We began with an 86-residue minibinder, modelled with its third and fourth helices lying against a largely helical face of its target, a thioesterase domain-containing protein from Ophiocordyceps.

The target sequence, possibly a single domain of that protein, was: MATASSAVRFIGPLTVKPPLTGVIQIHLHVNPGSSNIMRGIVKRVTADRIVLNLAAHARDGAANDAAIAYLALVSRIQRPRFRLRCGHRCRDKTFEVAGIRLEEGPKLAQHILDRFMRASKKKKKKS

The starting design was: NKLKKKKGDEYDDEYIDEFFKELEKILRKKLKKLPKKEIAKLVKRVKDKVVNEGYSLERALEMVYNKLAEMGKGDEVYDALLKMLQ

This is the structural model for those sequences.
């Protein structure tokens, strides 16, 4: 059973004409330049954020770029779909994916959240 | 070729080398039909972007995944690549 968390949310519909669409927001707390990247980049999922340890430093947008790369891998959503909505220079960041169909939005958000929750629970065992 | 040290000494040449050695090993195991030379070329190209152009390791893995997915090999490597970040 998935733990309740608002770290990944579907918000919609935001359009009036079919197909009705909305957005998925992904709320992160990023720790750039972390020495703790051995095999657990997803440190944990809190009630409202996914805590990531990233190898990239918070310099020249490197942390934002690395966060997008990781989000794209986990979600299987292509990099151009992501926008940084807020937190450009902060560790607390919100990324957004638009154009998500209303009938799929809540399930997709839950799938993404579940992937992060599973990643946060995995240790270096039973590979 | 000193870009790795500009990010702090936590991600030096030795760490980068081990990361990409592990990546190449994983790809050789998962992509048995792909020639070893093609795997080595892909890995070297992406490693060069990290070393010479300042790309992050996360972006390097994204690039590898996207390239392999274009070849229809994405599902074969996805879990293993994700584990390298987890």
């Amino acid at each position: 059973m998935a733990t309740a968390s608002s770290a990944v949310r579907f918000i919609g519909p935001l359009t009036v004409k079919p197909p009705l669409t909305g957005v998925i927001q992904i709320h992160l707390h990023v720790n750039p330049g972390s020495s703790n990247i051995m095999r657990g980049i997803v440190k944990r999922v809190t009630a409202d954020r996914i805590v990531l340890n990233l190898a990239a430093h918070a310099r020249d947008g490197a942390a934002n770029d690395a966060a997008i790369a990781y989000l794209a891998l986990v979600s299987r959503i292509q990099r151009p779909r992501f926008r940084l909505r807020c937190g450009h220079r902060c560790r607390d960041k919100t990324f957004e994916v638009a154009g998500i169909r209303l009938e799929e939005g809540p399930k997709l958000a839950q799938h993404i959240l579940d992937r992060f929750m599973r990643a946060s629970k995995k240790k270096k065992k039973k590979s | 070729n000193k870009l790795k040290k500009k990010k702090g000494d936590e991600y030096d040449d030795e760490y980068i080398d081990e990361f990409f050695k592990e990546l190449e090993k994983i790809l050789r195991k998962k992509l048995k039909k792909l020639p070893k030379k093609e795997i080595a070329k892909l890995v070297k190209r992406v490693k060069d972007k990290v070393v010479n152009e300042g790309y992050s390791l996360e972006r390097a893995l994204e690039m590898v995944y996207n390239k392999l997915a274009e070849m229809g090999k994405g599902d074969e490597v996805y879990d293993a690549l994700l584990k390298m970040l987890q």

Every structure here was computed, so take each effect on binding as a prediction, not a measurement.

On the binder's third helix, Arg59 formed a salt bridge with target Asp65, and Glu62 formed another with target Arg79. On the fourth, Asp75 paired with target Arg76, while Tyr78, Leu82 and Leu85 covered the target's Tyr70, Leu73 and Val74. Each variant was built from, and compared with, the best design so far, which I'll call the incumbent. Mutations always refer to the binder.

The first variant combined Glu62Gln with Gln86Thr and was predicted to destabilize the complex. Gln86 had rested on target Ala119 and shared a backbone hydrogen bond with target Gly40. No reliable pose emerged, so the new contacts were unknown. A neutral glutamine at 62 cannot keep the salt bridge to target Arg79, a plausible cost, though either mutation could have been responsible.

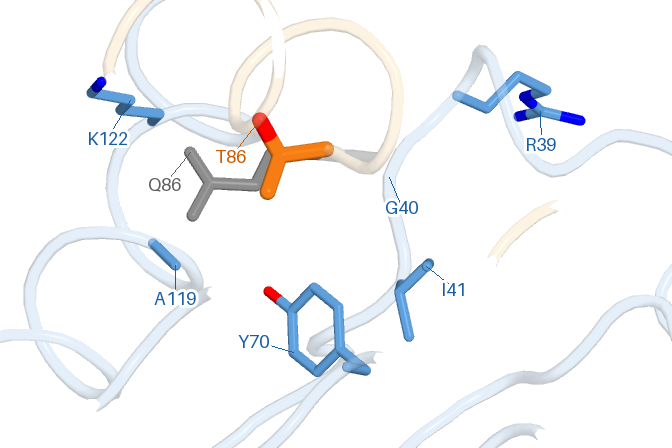
Gln86Thr is shown near target Gly40, Tyr70 and Ala119, with the old side chain gray, the new one orange and target residues blue. These views use one predicted model apiece and draw its polar contacts as dashes; the text goes by what most predictions agree on, which may be fewer bonds.

Glu62Lys with Tyr78His was also predicted to destabilize the complex. This variant could not be placed with confidence either. Lysine would put a positive charge opposite target Arg79, and the shorter histidine might miss the backbone of target Leu73 and Val74, where the tyrosine had hydrogen-bonded. We kept the starting design.

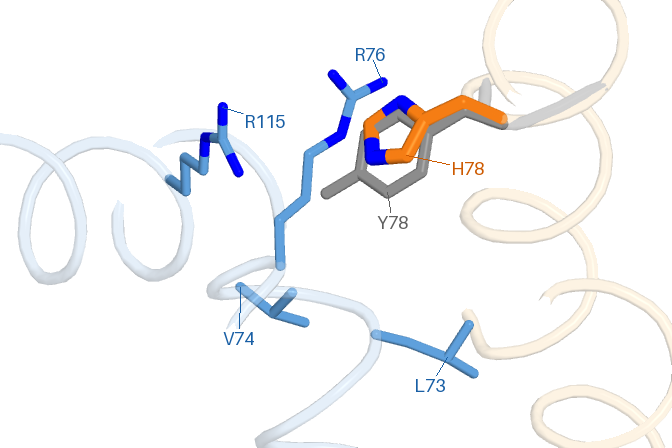
Tyr78His is laid onto the earlier pose, beside target Leu73, Val74 and Arg76.

Next came Asp9Asn and Gln86Asn, a pair predicted to stabilize the complex. Loop position 9 had no lasting contact before or after. At the binder's tip, Asn86 stayed on target Ala119 but traded the backbone bond with Gly40 for a hydrogen bond to Tyr70, which binder Leu82 now touched too. That suggested a better-seated tail, though the mutations were not separated. This became the incumbent.

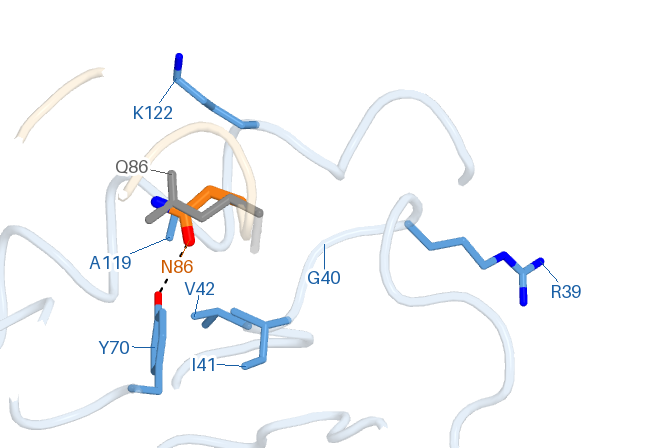
Gln86Asn appears among target Gly40, Tyr70, Ala119 and Lys122.

Together, Asp12Ser, Glu58Pro and Leu82Val were predicted to stabilize the complex further. Position 12 stayed out of the interface. Glu58 had lain against target Leu54, Ala55 and Ala66, whereas proline only grazed Ala66, Ala69 and Tyr70. The binder shifted, and position 82 moved from target Tyr70 and Val74 onto Leu73. Proline often suits the start of a helix, and the smaller side chains may have let the binder settle differently. All three were carried forward.

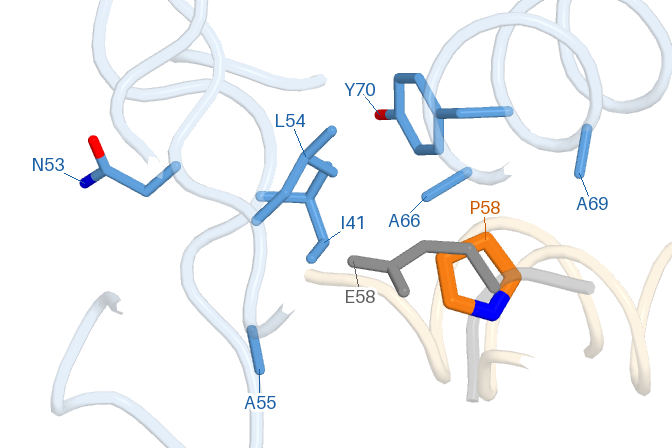
Glu58Pro is drawn with target Leu54, Ala55, Ala66, Ala69 and Tyr70.

For Ser56Phe, Asp79Arg and Val82Asp, the prediction was a strongly destabilized complex. Ser56 had brushed target Ala66, Asp79 had brushed target Arg115, and Val82 had sat on target Leu73. Without a trustworthy new pose, we could only suspect the causes: bulk in a loop, arginine facing arginine, or a charge against a hydrophobic surface.

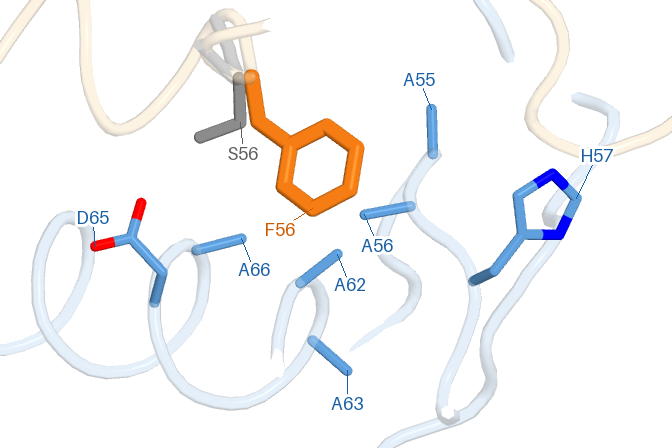
Ser56Phe is overlaid on the earlier pose, near target Ala55, Asp65 and Ala66.

Tyr78Phe, on its own, was predicted to destabilize the complex. The tyrosine had hydrogen-bonded to target Arg115 and the backbone of Val74. Phenylalanine still packed against the target, at Leu73, Arg76 and Arg115, but made neither bond. Since the two side chains differ only by a hydroxyl, those polar contacts probably mattered, and tyrosine stayed.

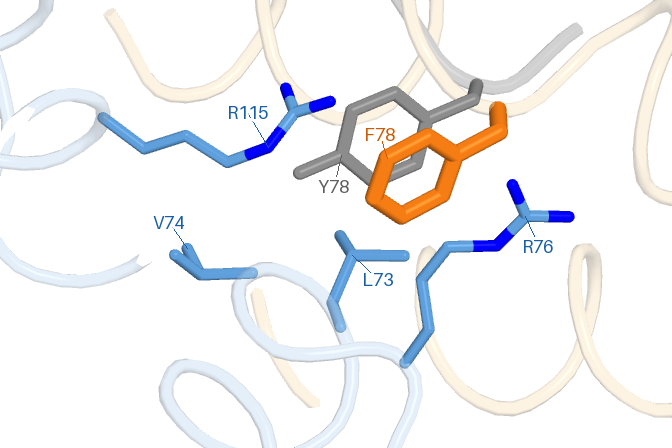
Tyr78Phe is seen against target Leu73, Val74, Arg76 and Arg115.

A variant carrying Asn9Leu and Glu62Gln was likewise predicted to destabilize the complex. Leu9 made only glancing contact with target Ala55, Ala56 and His57. Gln62 still lay against target Arg79, but without the salt bridge, and binder Leu85 lost touch with target Leu73. New packing by binder Tyr11 and Tyr65 apparently did not compensate. The missing charge was again a suspect.

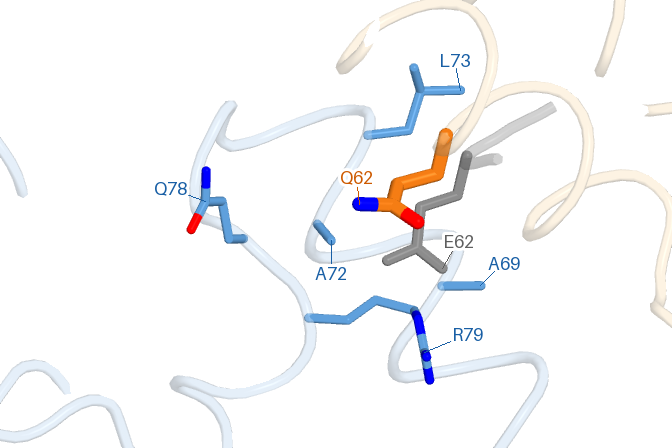
Glu62Gln is shown with target Ala69, Ala72, Leu73 and Arg79.

Pairing Arg59Trp with Asp79Ser was predicted to destabilize the complex severely. In the incumbent, Arg59 leaned on target Ala69 and Arg79, despite the like charge, and Asp79 just reached target Arg115. The variant had no dependable pose. A rigid indole may have fitted poorly where a flexible arginine had been, but this pair could not establish that.

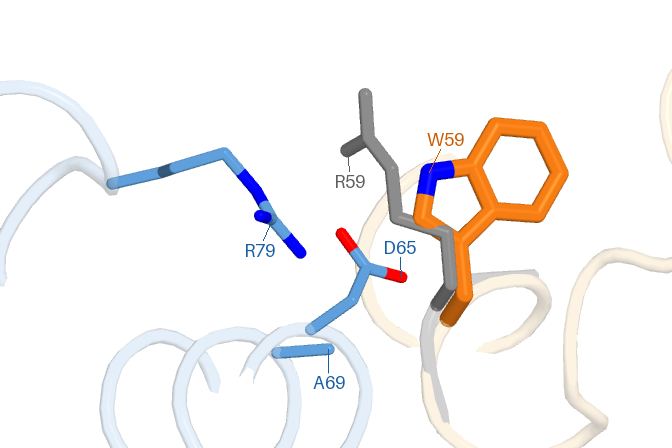
Arg59Trp is placed on the earlier pose, next to target Asp65, Ala69 and Arg79.

With Tyr11Trp and Asp75Val, a large destabilization was again predicted. Tyr11, on the first helix, had touched target Ala55, and Asp75 had paired with target Arg76. The new arrangement was uncertain. Valine cannot form that salt bridge, although the larger ring at 11 might also have contributed.

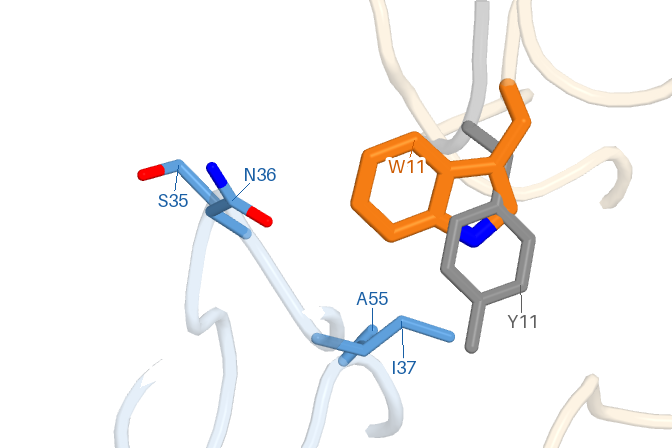
Tyr11Trp appears beside target Asn36, Ile37 and Ala55.

The single mutation Tyr11Met was predicted to stabilize the complex, giving us a new incumbent. Methionine gave up the tyrosine's contact with target Ala55 and found no consistent replacement, so the contacts did not explain the gain.

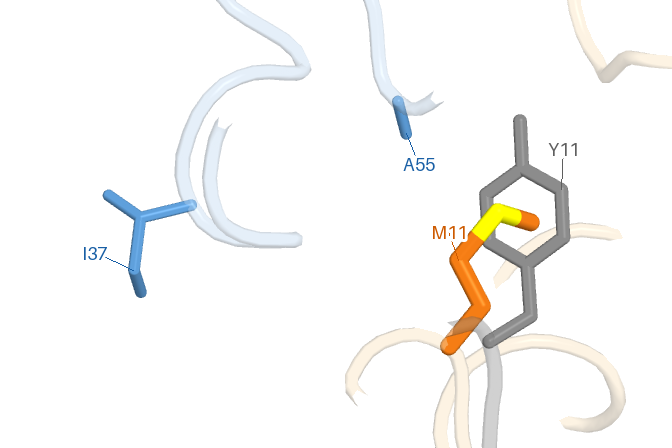
Tyr11Met is drawn with target Ile37 and Ala55.

Lys73Tyr and Lys83Asn, both on the fourth helix, were predicted to stabilize the complex as well. Neither lysine had engaged the target steadily, nor did Tyr73, but Asn83 gained a hydrogen bond to target Arg115. That bond may have helped, as may shedding positive charge near an arginine-rich surface. Both mutations were kept.

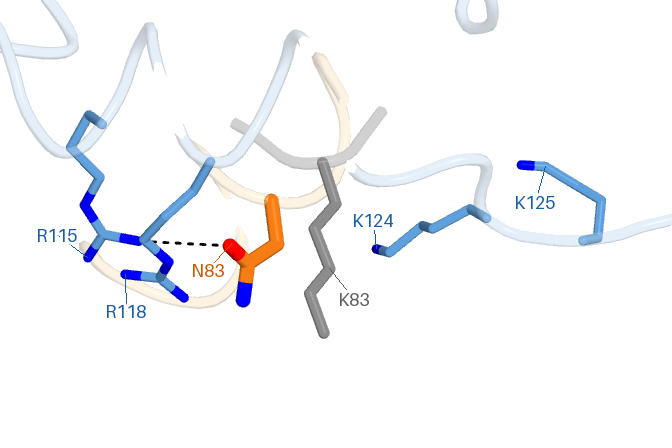
Lys83Asn is shown near target Arg115, Arg118, Lys124 and Lys125.

Met11Tyr then restored the original residue, and it was predicted to stabilize the complex. By now Met11 rested on target Asn36, and tyrosine did the same. The new contacts lay elsewhere, in backbone hydrogen bonds from binder Leu85 to target Gly40 and Ile41, and from binder Asn86 to Gly40. Tyrosine was carried forward. Since the swap had been favored in both directions, the preference at 11 seemed to depend on the surrounding design.

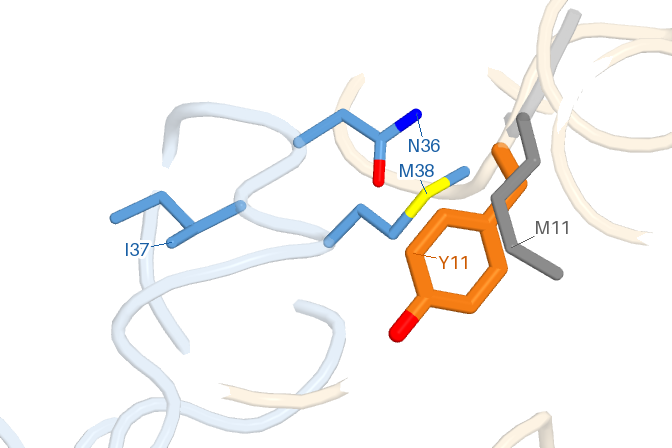
Met11Tyr is seen alongside target Asn36, Ile37 and Met38.

Combining Asn9Asp with Tyr78Phe was predicted to destabilize the complex. Asp9 skimmed target Gly33, Ala56 and His57, where asparagine had made no steady contact. Phe78 kept its packing on target Val74 and Arg76 and added Arg115, but lost the hydrogen bond to the Val74 backbone. This agreed with Tyr78Phe alone, though position 9 may have shared the cost.

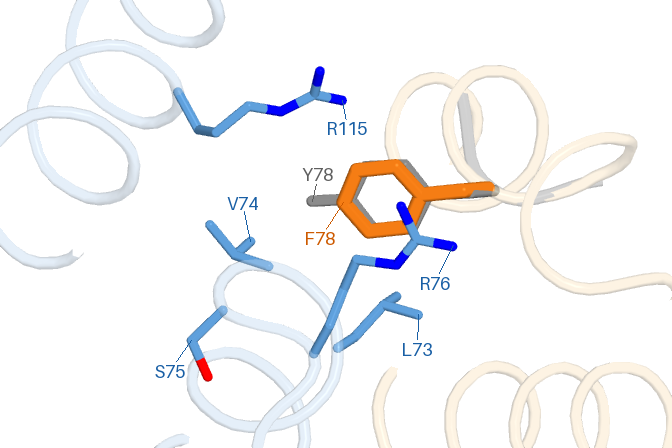
Tyr78Phe appears with target Val74, Ser75, Arg76 and Arg115.

Phe19Tyr with Arg59Trp was predicted to destabilize the complex sharply. Neither ring at 19 held a target contact. Trp59 only grazed target Asp65, Ala69 and Arg79, in place of the arginine's firmer packing. The binder moved, breaking the salt bridge between its Asp79 and target Arg115, and its Leu81 and Leu85 replaced Leu61 and Val82 on target Leu73. Suspicion again fell on the tryptophan.

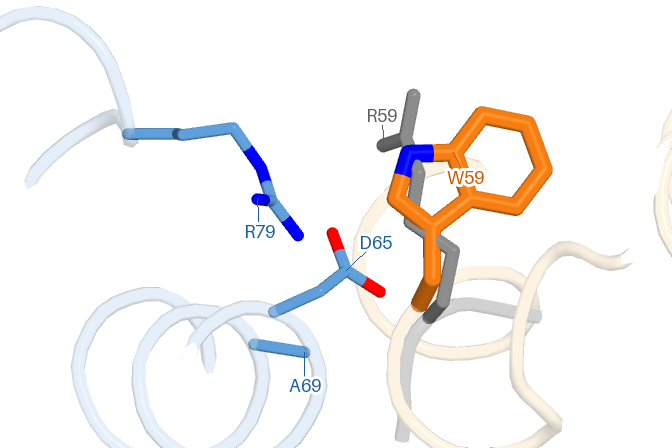
Arg59Trp is shown beside target Asp65, Ala69 and Arg79.

Lys5Gln, Glu62Lys and Asn83Lys came next, and the predicted complex was greatly destabilized. Positions 5 and 83 had no persistent contacts in this incumbent, whereas Glu62 lay on target Ala69 and Ala72 and paired with Arg79. No convincing pose was found. Reversing that charge was the likeliest problem, perhaps compounded by returning lysine to the vicinity of target Arg115.

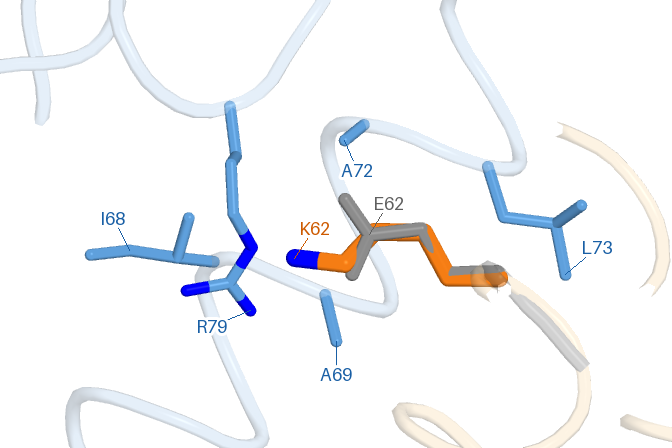
Glu62Lys is superimposed on the earlier pose, with target Ala69, Ala72 and Arg79.

Arg59Gln alone was predicted to destabilize the complex by a wide margin. You might have expected relief, since it removed a positive charge beside target Arg79. But glutamine kept only the contact with target Ala69, the pose shifted, and binder Leu85 lost its backbone bond to target Gly40. Arginine's long, flexible reach apparently outweighed the repulsion, a reading that also fitted both Arg59Trp variants.

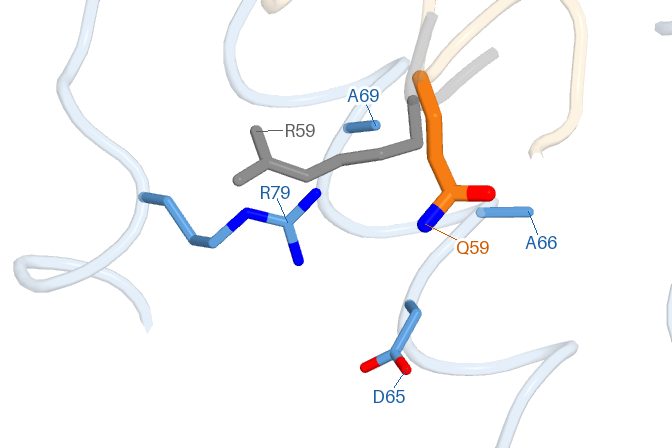
Arg59Gln is drawn among target Asp65, Ala66, Ala69 and Arg79.

Glu10Asp together with Phe19Leu was predicted to stabilize the complex. Position 10 lost a backbone hydrogen bond to target Asn36, but Leu19 reached target Arg39, which phenylalanine had not. Binder Ile16 met target Ile37, and the backbones of binder Gly54 and Tyr55 bonded to Asn36. A closer fit along this target loop may have outweighed lost contacts with target Leu73 and Ile41. The variant became the incumbent.

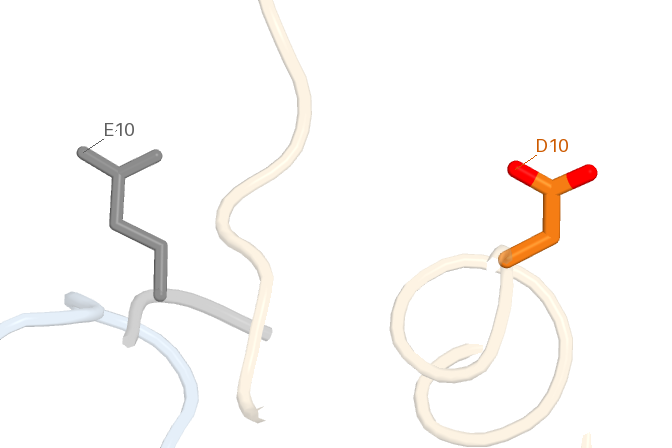
Glu10Asp is shown with the old binder laid onto the new pose, and no target residue near enough to draw.

When Arg59Trp was joined by Tyr78Ile, the complex was predicted to be heavily destabilized. Arg59 had packed against target Ala69 and Arg79, while Tyr78 had hydrogen-bonded to target His111 and the Val74 backbone. An isoleucine side chain can make neither bond. With no reliable pose, and two sensitive positions changed, the loss could not be apportioned.

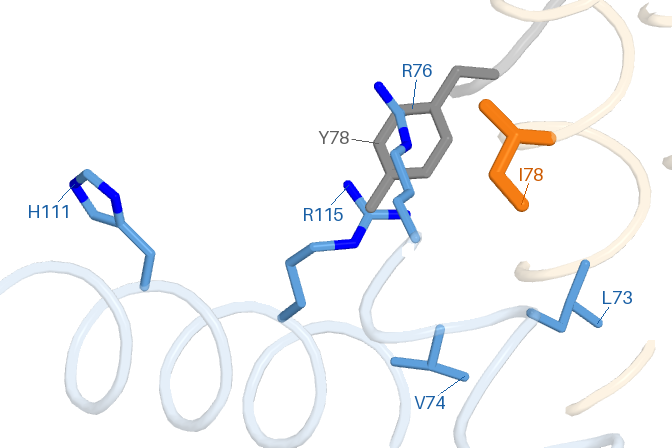
Tyr78Ile appears near target Val74, Arg76, His111 and Arg115.

Val82Tyr, by itself, was predicted to destabilize the complex markedly. Valine had nestled among target Leu73, Val74 and Arg115. Tyrosine kept Val74 and bonded to the Arg115 backbone, but the binder shifted. Although its Arg59 and Tyr78 gained contacts, Ile16, Glu22 and Gly54 lost theirs with target Ile37, Arg39 and Asn36, respectively. The large ring seemed to lever the binder off that loop, and we kept valine.

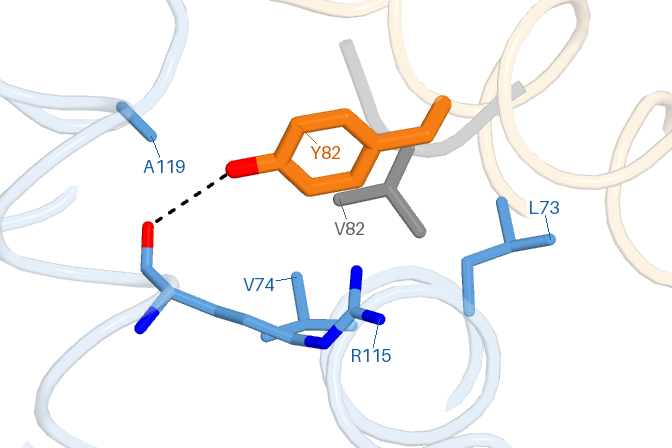
Val82Tyr is seen with target Leu73, Val74, Arg115 and Ala119.

The best design overall was therefore the one that introduced Glu10Asp and Phe19Leu. It also carried Asp9Asn, Asp12Ser, Glu58Pro, Lys73Tyr, Leu82Val, Lys83Asn and Gln86Asn, and it was predicted to form a far more stable complex than the starting design.

Its sequence was: NKLKKKKGNDYSDEYIDELFKELEKILRKKLKKLPKKEIAKLVKRVKDKVVNEGYSLPRALEMVYNKLAEMGYGDEVYDALVNMLN

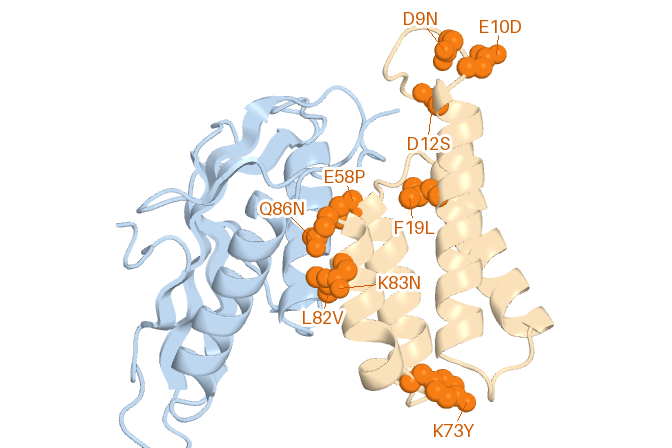
The whole final complex shows the target in pale blue and the binder in pale orange, with side chains that differ from the start as orange spheres.

So what did this target want? At the center, the predictions favored compact hydrophobic coverage of target Ala69, Tyr70, Leu73 and Val74, supplied by binder Pro58, Tyr65, Val82 and Leu85. They favored tyrosine at 78, with a ring for packing and a hydroxyl for the target backbone, and arginine at 59, despite its like-charged neighbor.

Around that center, the favored design met the target's arginines with acids: binder Glu22 with Arg39, Glu62 with Arg79, Asp75 with Arg76, and Asp79 with Arg115, assisted by Asn83. Those acids were never changed singly, so their individual worth remained an inference. The target loop from Asn36 to Gly40 was held by packing from binder Tyr15, Ile16 and Leu19, and by backbone hydrogen bonds from the tail and the stretch between Gly54 and Leu57.

The predictions went against variants that neutralized or reversed the charge at 62, replaced Arg59 with tryptophan or glutamine, removed the hydroxyl at 78, or put a charge or a large ring at 82. They favored side chains that fitted their own site while leaving the binder seated on both the target's helical face and its neighboring loop.